Recognition of a mixed strand and helix surface on UPF0102 protein IMCC1989_627

An exposed β-strand offers a partner backbone hydrogen bonds, but the side chains around it decide which partners fit. On UPF0102 protein IMCC1989_627, from Gammaproteobacteria, such a strand lies near a helix and loops that mix nonpolar groups with charges of both signs. A binder must cover the nonpolar surface without stranding polar groups, and all within the spacing that the paired backbones allow.

The target sequence was: MKTKAIGTIAEEAAKDYLCKNQLNFIEKNYHCRQGEIDLIMKEGKLLVFIEVRYRKSKRYGTGIDSITKEKQRRIISAARHYLHKHKLTEAVSCRFDIIGVEPAQKKHKDDSTNKSFYFHWLKHAFY

The starting design, a minibinder of 83 residues, was: MEFELEGYRVRYRIEPVVRLDRRGELRRGPAFLVELRPLDDRERRPPHEAVYPTGEKRRAEAERLARSGRLREIVRQFIREVQ

Folding the sequences together gives this model.
Amino acid sequence: MKTKAIGTIAEEAAKDYLCKNQLNFIEKNYHCRQGEIDLIMKEGKLLVFIEVRYRKSKRYGTGIDSITKEKQRRIISAARHYLHKHKLTEAVSCRFDIIGVEPAQKKHKDDSTNKSFYFHWLKHAFY
Amino acid sequence: MEFELEGYRVRYRIEPVVRLDRRGELRRGPAFLVELRPLDDRERRPPHEAVYPTGEKRRAEAERLARSGRLREIVRQFIREVQ
Repeated sequence: MKTKAIGTIAEEAAKDYLCKNQLNFIEKNYHCRQGEIDLIMKEGKLLVFIEVRYRKSKRYGTGIDSITKEKQRRIISAARHYLHKHKLTEAVSCRFDIIGVEPAQKKHKDDSTNKSFYFHWLKHAFY
Repeated sequence: MEFELEGYRVRYRIEPVVRLDRRGELRRGPAFLVELRPLDDRERRPPHEAVYPTGEKRRAEAERLARSGRLREIVRQFIREVQ
């Protein structure tokens, strides 16, 4: 079976979207014992830690773009580990973003098997 | 926000950033995100970019620093570094 998990597809789509919006890719799927970070990118000299949220439908506005305090804490802990591991203590400024990914309704029959997504990019989403 | 200084077009914004301090704590505060472009940019080079944490806790305090001339002092130093 060659089908990728939808979460992986959404993550790759988010990465491509963010690159088109002037971010530079560094790393994906950073894991440590304390937590994980979906995407690590740069905007100029600013390091950006990004949580990717896939959703199947939008029901009540922007609630899905926020994450629990516990999830925020785990992402922050993983970022601390990343900064320490790469010796970036006091050396770089960073921020935490959330990008929501939702499937777009296809309207064109000639569209191939390409997935279409809407993106909801929340910069400086938590601290 | 945008101004000109010493042959450069300066664009800046004030945004919250985070840094890891020596004690392992993440410190949050406003920073100046600065772009410099020569006014005569015939070569179409990428702008020079830098991030300057302000040392303040609130955006309003950082905005006062920008208006008080602190930002222009920082930018003068930045221009010296890129020349």

All structures here were modeled, and every outcome is a prediction of binding drawn from the modeled interface, not a measurement.

In the starting model, the binder's second strand ran along the target, with binder V18 hydrogen-bonded backbone to backbone with target C94. At one end, binder R13 and E15 faced target E43 and H124. At the other, the binder's second and third strands met the target helix spanning I76 to H84. Each variant carried one replacement and was compared with the current lead, initially the starting design.

The replacement L20→H, in the binder's second strand, ranked far lower. The leucine had rested against target R80, L83, H84 and T89 while its backbone bonded to that of target E90. With histidine, the complex could not be modeled reliably, so there were no new contacts to interpret. A flat, polar ring is plausibly a poor substitute for a branched hydrocarbon in this niche.

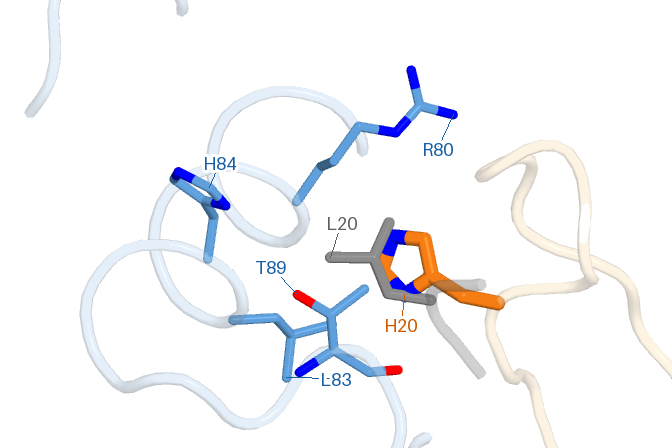
Binder L20→H beside target R80, L83, H84 and T89, with the old side chain in gray, the new one in orange and target residues in blue. Dashes in these pictures mark polar contacts in a single prediction; some don't hold up in repeat predictions, and the text doesn't count them.

With V51→N in the fourth strand, the design ranked lower. Valine had leaned on target K45, whereas asparagine made a hydrogen bond to target S93 instead. An amide must give up bonds to water to form such a link, and the exchange apparently did not repay the lost nonpolar contact.

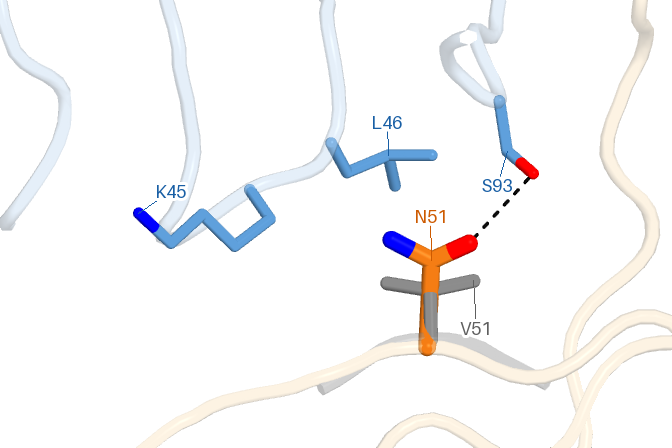
Binder V51→N with target K45, L46 and S93.

L26→Y, in the third strand, also ranked below the current lead. Leucine had touched target I76, and tyrosine kept that contact while reaching target Y127. Elsewhere, binder E15 no longer lay close to the like charge of target E43. Neither change explains the decline, although the tyrosine hydroxyl may have been costly to accommodate near nonpolar groups.

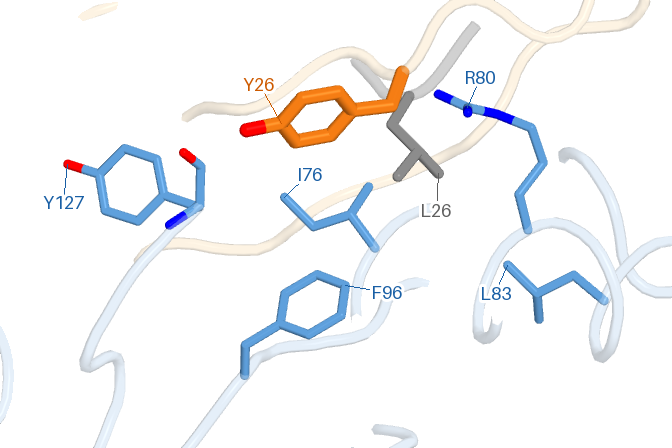
Binder L26→Y among target I76, R80, L83, F96 and Y127.

The loop replacement R22→Q left the ranking essentially unchanged. Arginine had lain against target E90, forming a salt bridge and a hydrogen bond involving backbone; glutamine merely lay against it. Binder R19 also lost its close fit with E90, and binder L20 its backbone bond. These links seem to have been dispensable here, as exposed polar interactions competing with water often are.

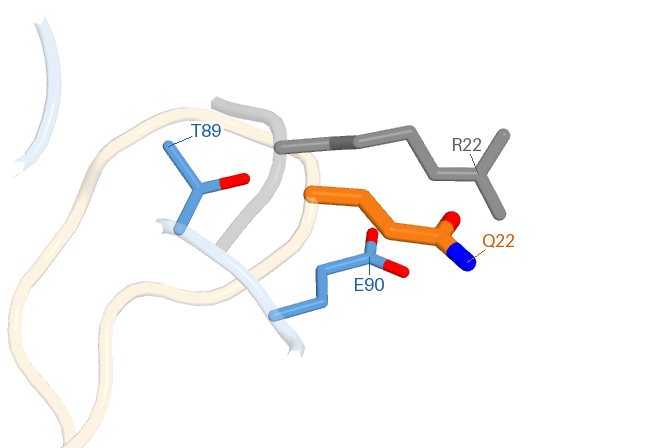
Binder R22→Q near target T89 and E90.

A large fall in rank followed L33→F in the third strand. The leucine had only grazed target L46, and the phenylalanine variant gave no trustworthy arrangement of the two proteins. So faint a contact cannot account for the result. The ring may have crowded neighboring binder residues or disturbed the sheet that presents them.

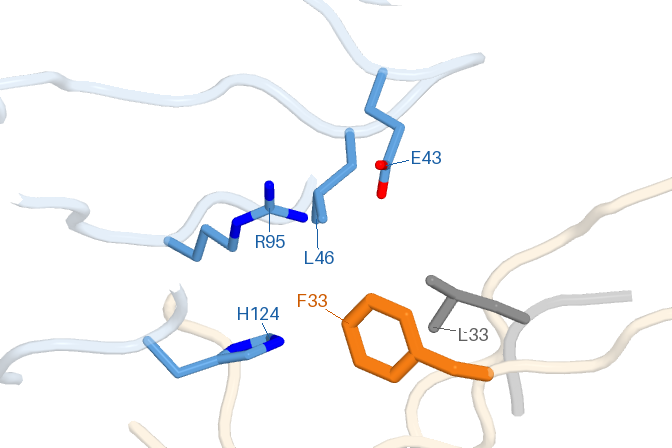
Binder L33→F with target E43, L46, R95 and H124.

The variant with V18→I in the second strand ranked about level with the current lead. Isoleucine preserved the backbone pairing with target C94 and the contacts with C94 and F96, and it extended to target Y127. Both side chains are β-branched and suit a strand, so the extra carbon was evidently tolerated without being rewarded. Valine was retained.

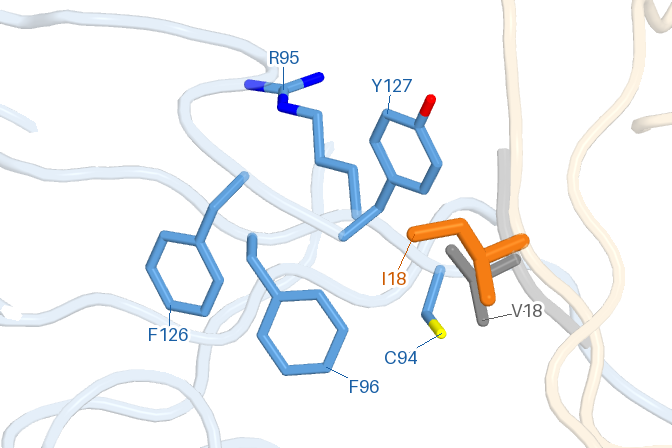
Binder V18→I beside target C94, F96 and Y127.

R19→H, at the next position along that strand, ranked lower. Arginine had hydrogen-bonded to the backbone of target E90 and rested on E90 and S93, while histidine only brushed target V92 and S93. Binder L20 and R22 lost their hydrogen bonds to E90 as well. The shorter ring probably could not span the distance to this target loop.

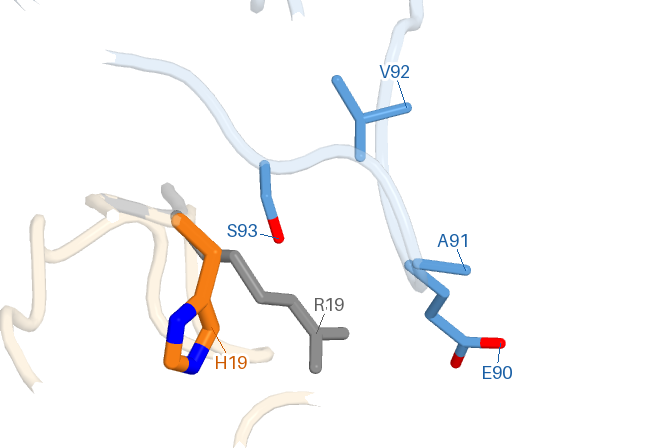
Binder R19→H facing target E90, V92 and S93.

Introducing E49→H in the fourth strand gave a design that ranked higher. Glutamate had been at the fringe of target G44 and K45, whereas histidine settled against G44. Glycine leaves its backbone exposed, and a flat ring may cover that surface better than a strongly hydrated carboxylate. This variant became the current lead, and H49 was carried forward.

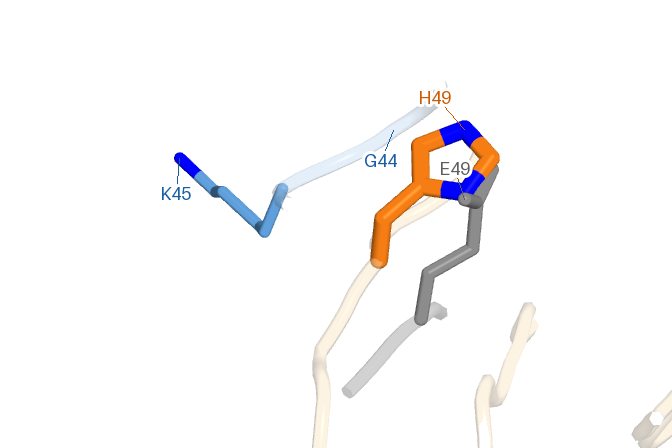
Binder E49→H next to target G44 and K45.

On that background, V18→Y ranked lower. Valine in the current lead touched target C94 and Y127; tyrosine kept the backbone pairing with C94 but rested on target F96 instead. Binder L20 gained contact with target H84, while binder P16 drew away from target H124 and binder R22 lost a hydrogen bond to target E90. Such scattered changes suggest that the bulky ring shifted the strand.

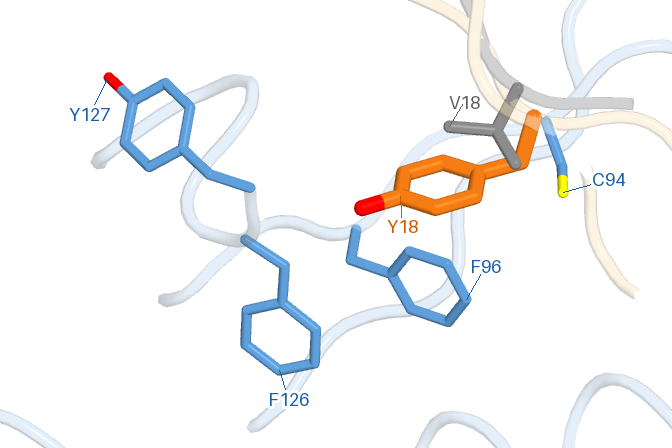
Binder V18→Y with target C94, F96, F126 and Y127.

P30→Y, in the third strand, made no appreciable difference to the rank. Neither residue had a lasting contact with the target. Binder V18 and L26 both came against target F96 in this model, but with no predicted benefit, and the proline stayed.

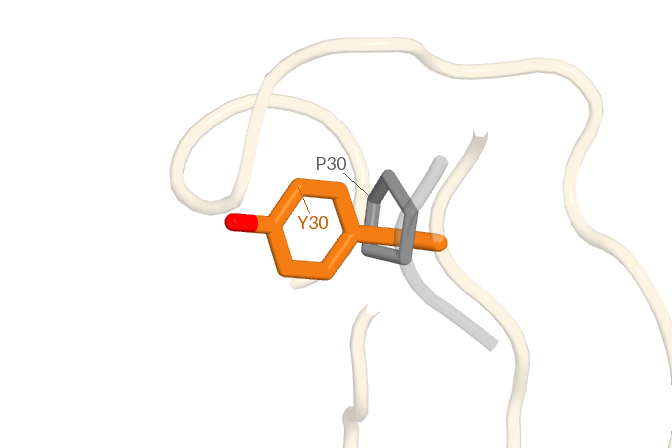
Binder P30→Y, with no target residue near enough to be drawn.

The second-strand replacement E15→M ranked much lower. In the current lead, the glutamate formed a salt bridge with target R95 and a hydrogen bond with target H124, despite lying near target E43. Methionine still touched H124 but made neither polar interaction, and a new contact between binder L26 and target F96 did not compensate. The carboxylate appears to have been worth its proximity to another acid.

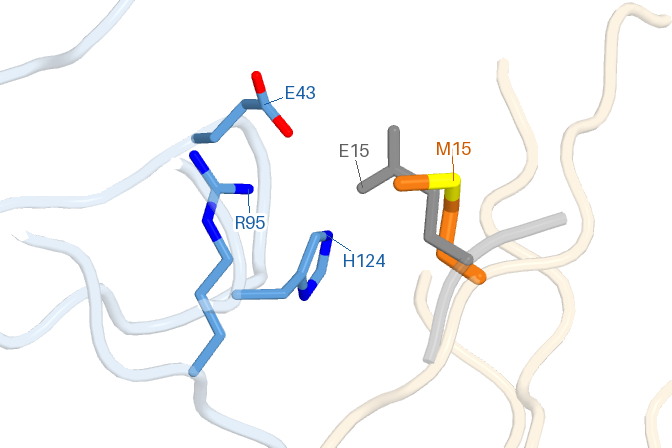
Binder E15→M among target E43, R95 and H124.

When R22→N was made in the loop, the rank dropped. Asparagine touched target E90 and hydrogen-bonded to it, but lacked the arginine's salt bridge. That loss alone is an unconvincing explanation, since glutamine had given up the same bridge harmlessly in the starting design. The shorter side chain or different backbone preferences of asparagine may have suited the loop less well.

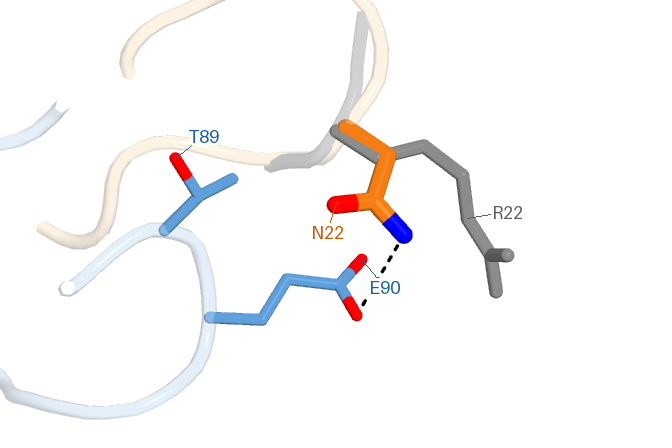
Binder R22→N near target T89 and E90.

V51→H ranked far below the current lead. Histidine retained the valine's contacts with target K45 and L46 and added target S93, and binder L20 reached target H84. However, binder R13 lost its salt bridge to target E43, binder E15 its hydrogen bond to target H124, and binder P16 its contact with H124. The ring may have wedged this end of the interface apart. Together with the asparagine result, this pointed to a small nonpolar residue at position 51.

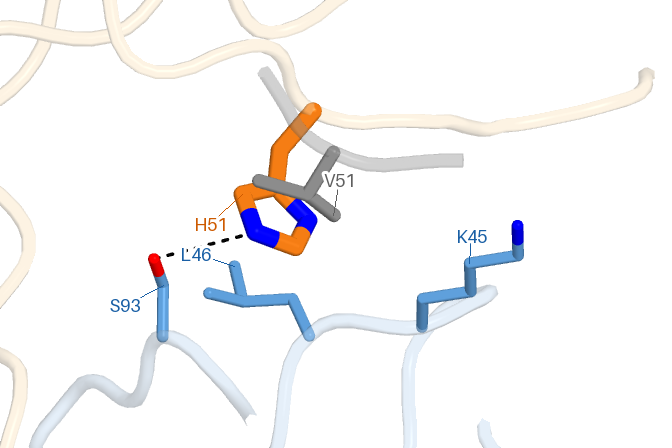
Binder V51→H against target K45, L46 and S93.

R13→I, in the second strand, likewise brought a steep drop in rank. Arginine had formed a salt bridge with target E43, although it also lay near the positive charge of target R95. Isoleucine made no persistent target contact, and binder H49 came away from target G44. The arginine's reach and charge probably helped secure this edge of the site.

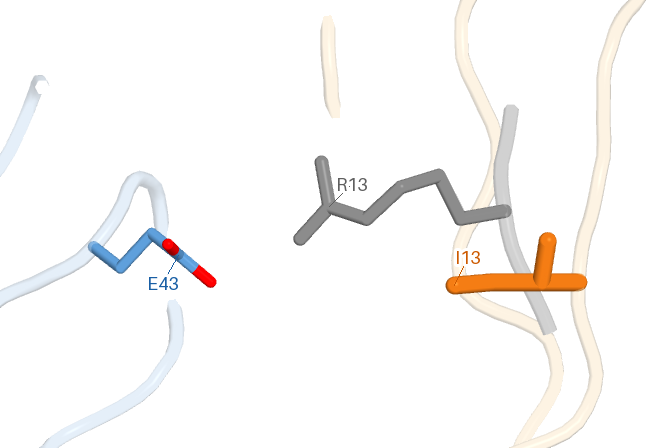
Binder R13→I with target E43.

The charge reversal R28→E, in the third strand, ranked far lower too. Arginine had lain against target Y127, and with glutamate the placement of the binder became too uncertain to describe. Arginine can present both a hydrocarbon stem and a flat cation to an aromatic ring. A shorter, negative side chain offers little of that, which may explain the loss.

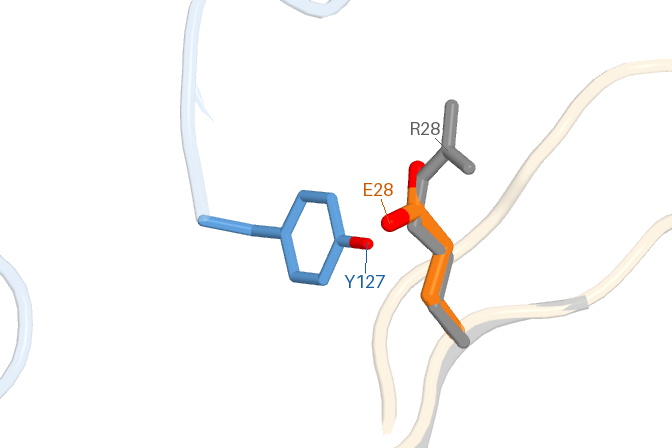
Binder R28→E near target Y127, with the variant laid onto the earlier design's pose.

With L26→F in the third strand, the design ranked higher. Leucine in the current lead touched target R80, whereas phenylalanine nestled among target I76, A79, R80, L83 and F96. Binder V18 also gained contact with F96, and binder E25 formed a salt bridge with R80. Binder L20 and R22 lost their polar links to target E90.

The ring appeared to fill a largely nonpolar hollow between the target's helix and strand. Tyrosine had not settled there, perhaps because of its hydroxyl, although it was tried before H49 was introduced. This variant became the current lead, carrying both F26 and H49.

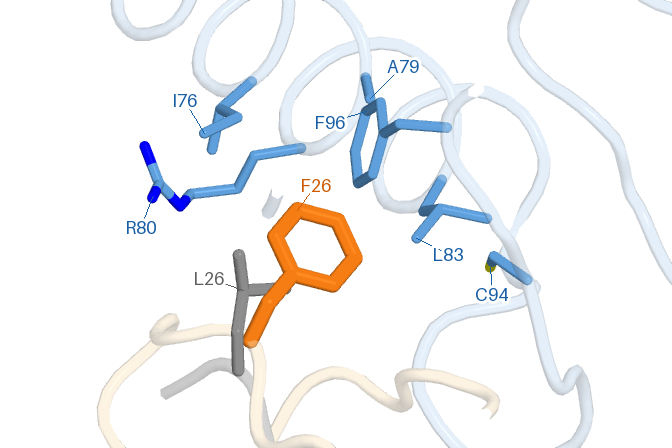
Binder L26→F surrounded by target I76, A79, R80, L83 and F96.

V18→Y, now made alongside F26, again ranked lower. Tyrosine kept the backbone pairing and touched target F96 and Y127, but lost the valine's close fit against target C94. Binder R19 and L20 recovered interactions with target E90. At the opposite end, binder R13 lost its bridge to target E43 and approached target K123, a like charge, while binder E15 and P16 loosened their hold on target H124. On both backgrounds, tyrosine seemed too large for the strand to lie evenly.

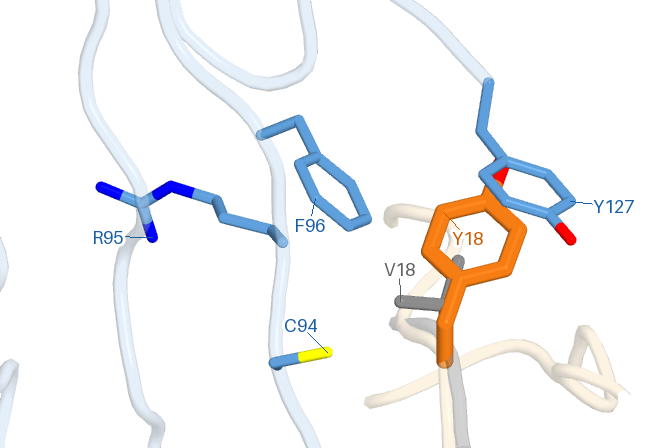
Binder V18→Y beside target C94, F96 and Y127.

The rank stayed about the same with A60→E, in the binder's first helix. Neither alanine nor glutamate made sustained contact with the target, so the added charge presumably had little to act on. The replacement was not kept.

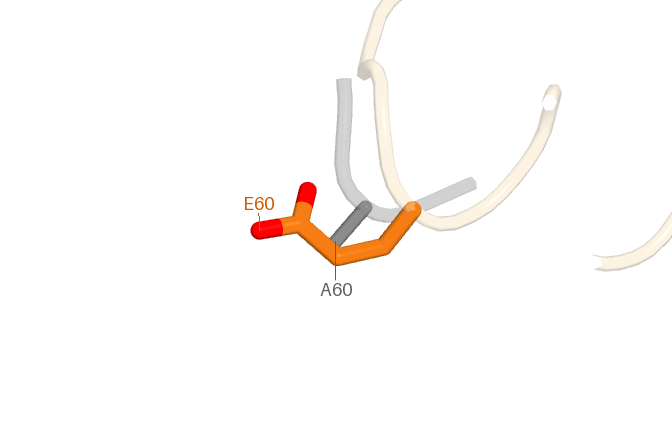
Binder A60→E, with no target residue within drawing range.

The variant carrying E15→N ranked far lower. Like glutamate, asparagine touched target H124 and hydrogen-bonded to it, and it removed the like-charge encounter with target E43. Elsewhere, binder R13 approached target K123, binder R19 moved from target S93 toward E90 and V92, and binder E25 lost its bridge to target R80. A hydrogen bond to H124 was evidently not enough. Methionine and asparagine both lack negative charge, which may be needed near target R95 and binder R13, although the bridge to R95 was not present in every model.

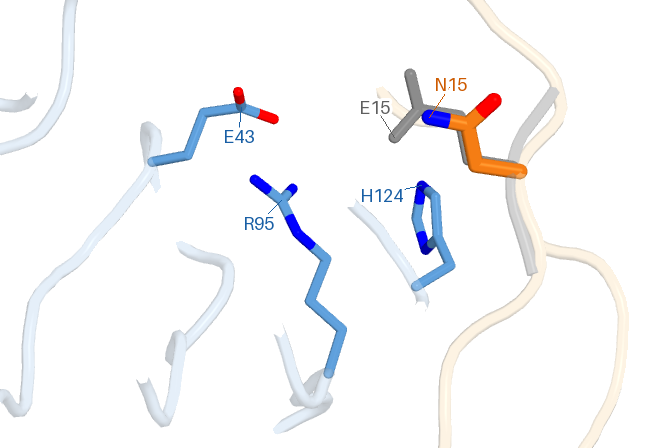
Binder E15→N among target E43, R95 and H124.

The best design overall combined E49→H with L26→F. It ranked far higher than the starting design, and its interface was predicted with confidence.

Its sequence was: MEFELEGYRVRYRIEPVVRLDRRGEFRRGPAFLVELRPLDDRERRPPHHAVYPTGEKRRAEAERLARSGRLREIVRQFIREVQ

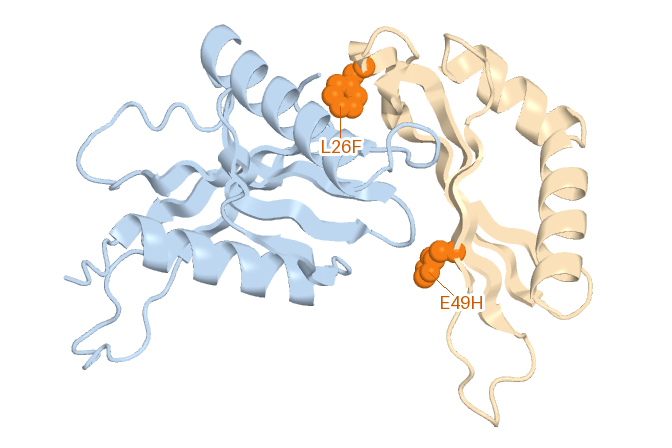
The whole final complex, with the target in pale blue, the binder in pale orange and the side chains that differ from the start as orange spheres.

For this target, the predictions favor a binder strand paired with target C94, with a compact, branched side chain such as valine or isoleucine at binder position 18. Beside it, they favor phenylalanine at position 26, in the hollow formed by target I76, A79, R80, L83 and F96, and leucine at position 20 against the same helix. Near the target's G44 to L46 segment, the preferred binder residues were histidine at 49 and a small, nonpolar valine at 51.

Around these nonpolar contacts, the predictions favor keeping particular charged residues on the binder: R13 for target E43, E15 for target H124 and the nearby R95, R19 for the backbone of target E90, and R28 for target Y127. The salt bridge from binder R22 to target E90 appeared optional, and the replacements at binder positions 30 and 60 made little difference.

The models argue against tyrosine at binder positions 18 and 26, polar residues at 20 and 51, asparagine at 22, phenylalanine at 33, and loss of the charge at 15. Added contacts were not enough on their own, especially when a larger side chain made them at the apparent expense of the binder's hold on target E43 and H124.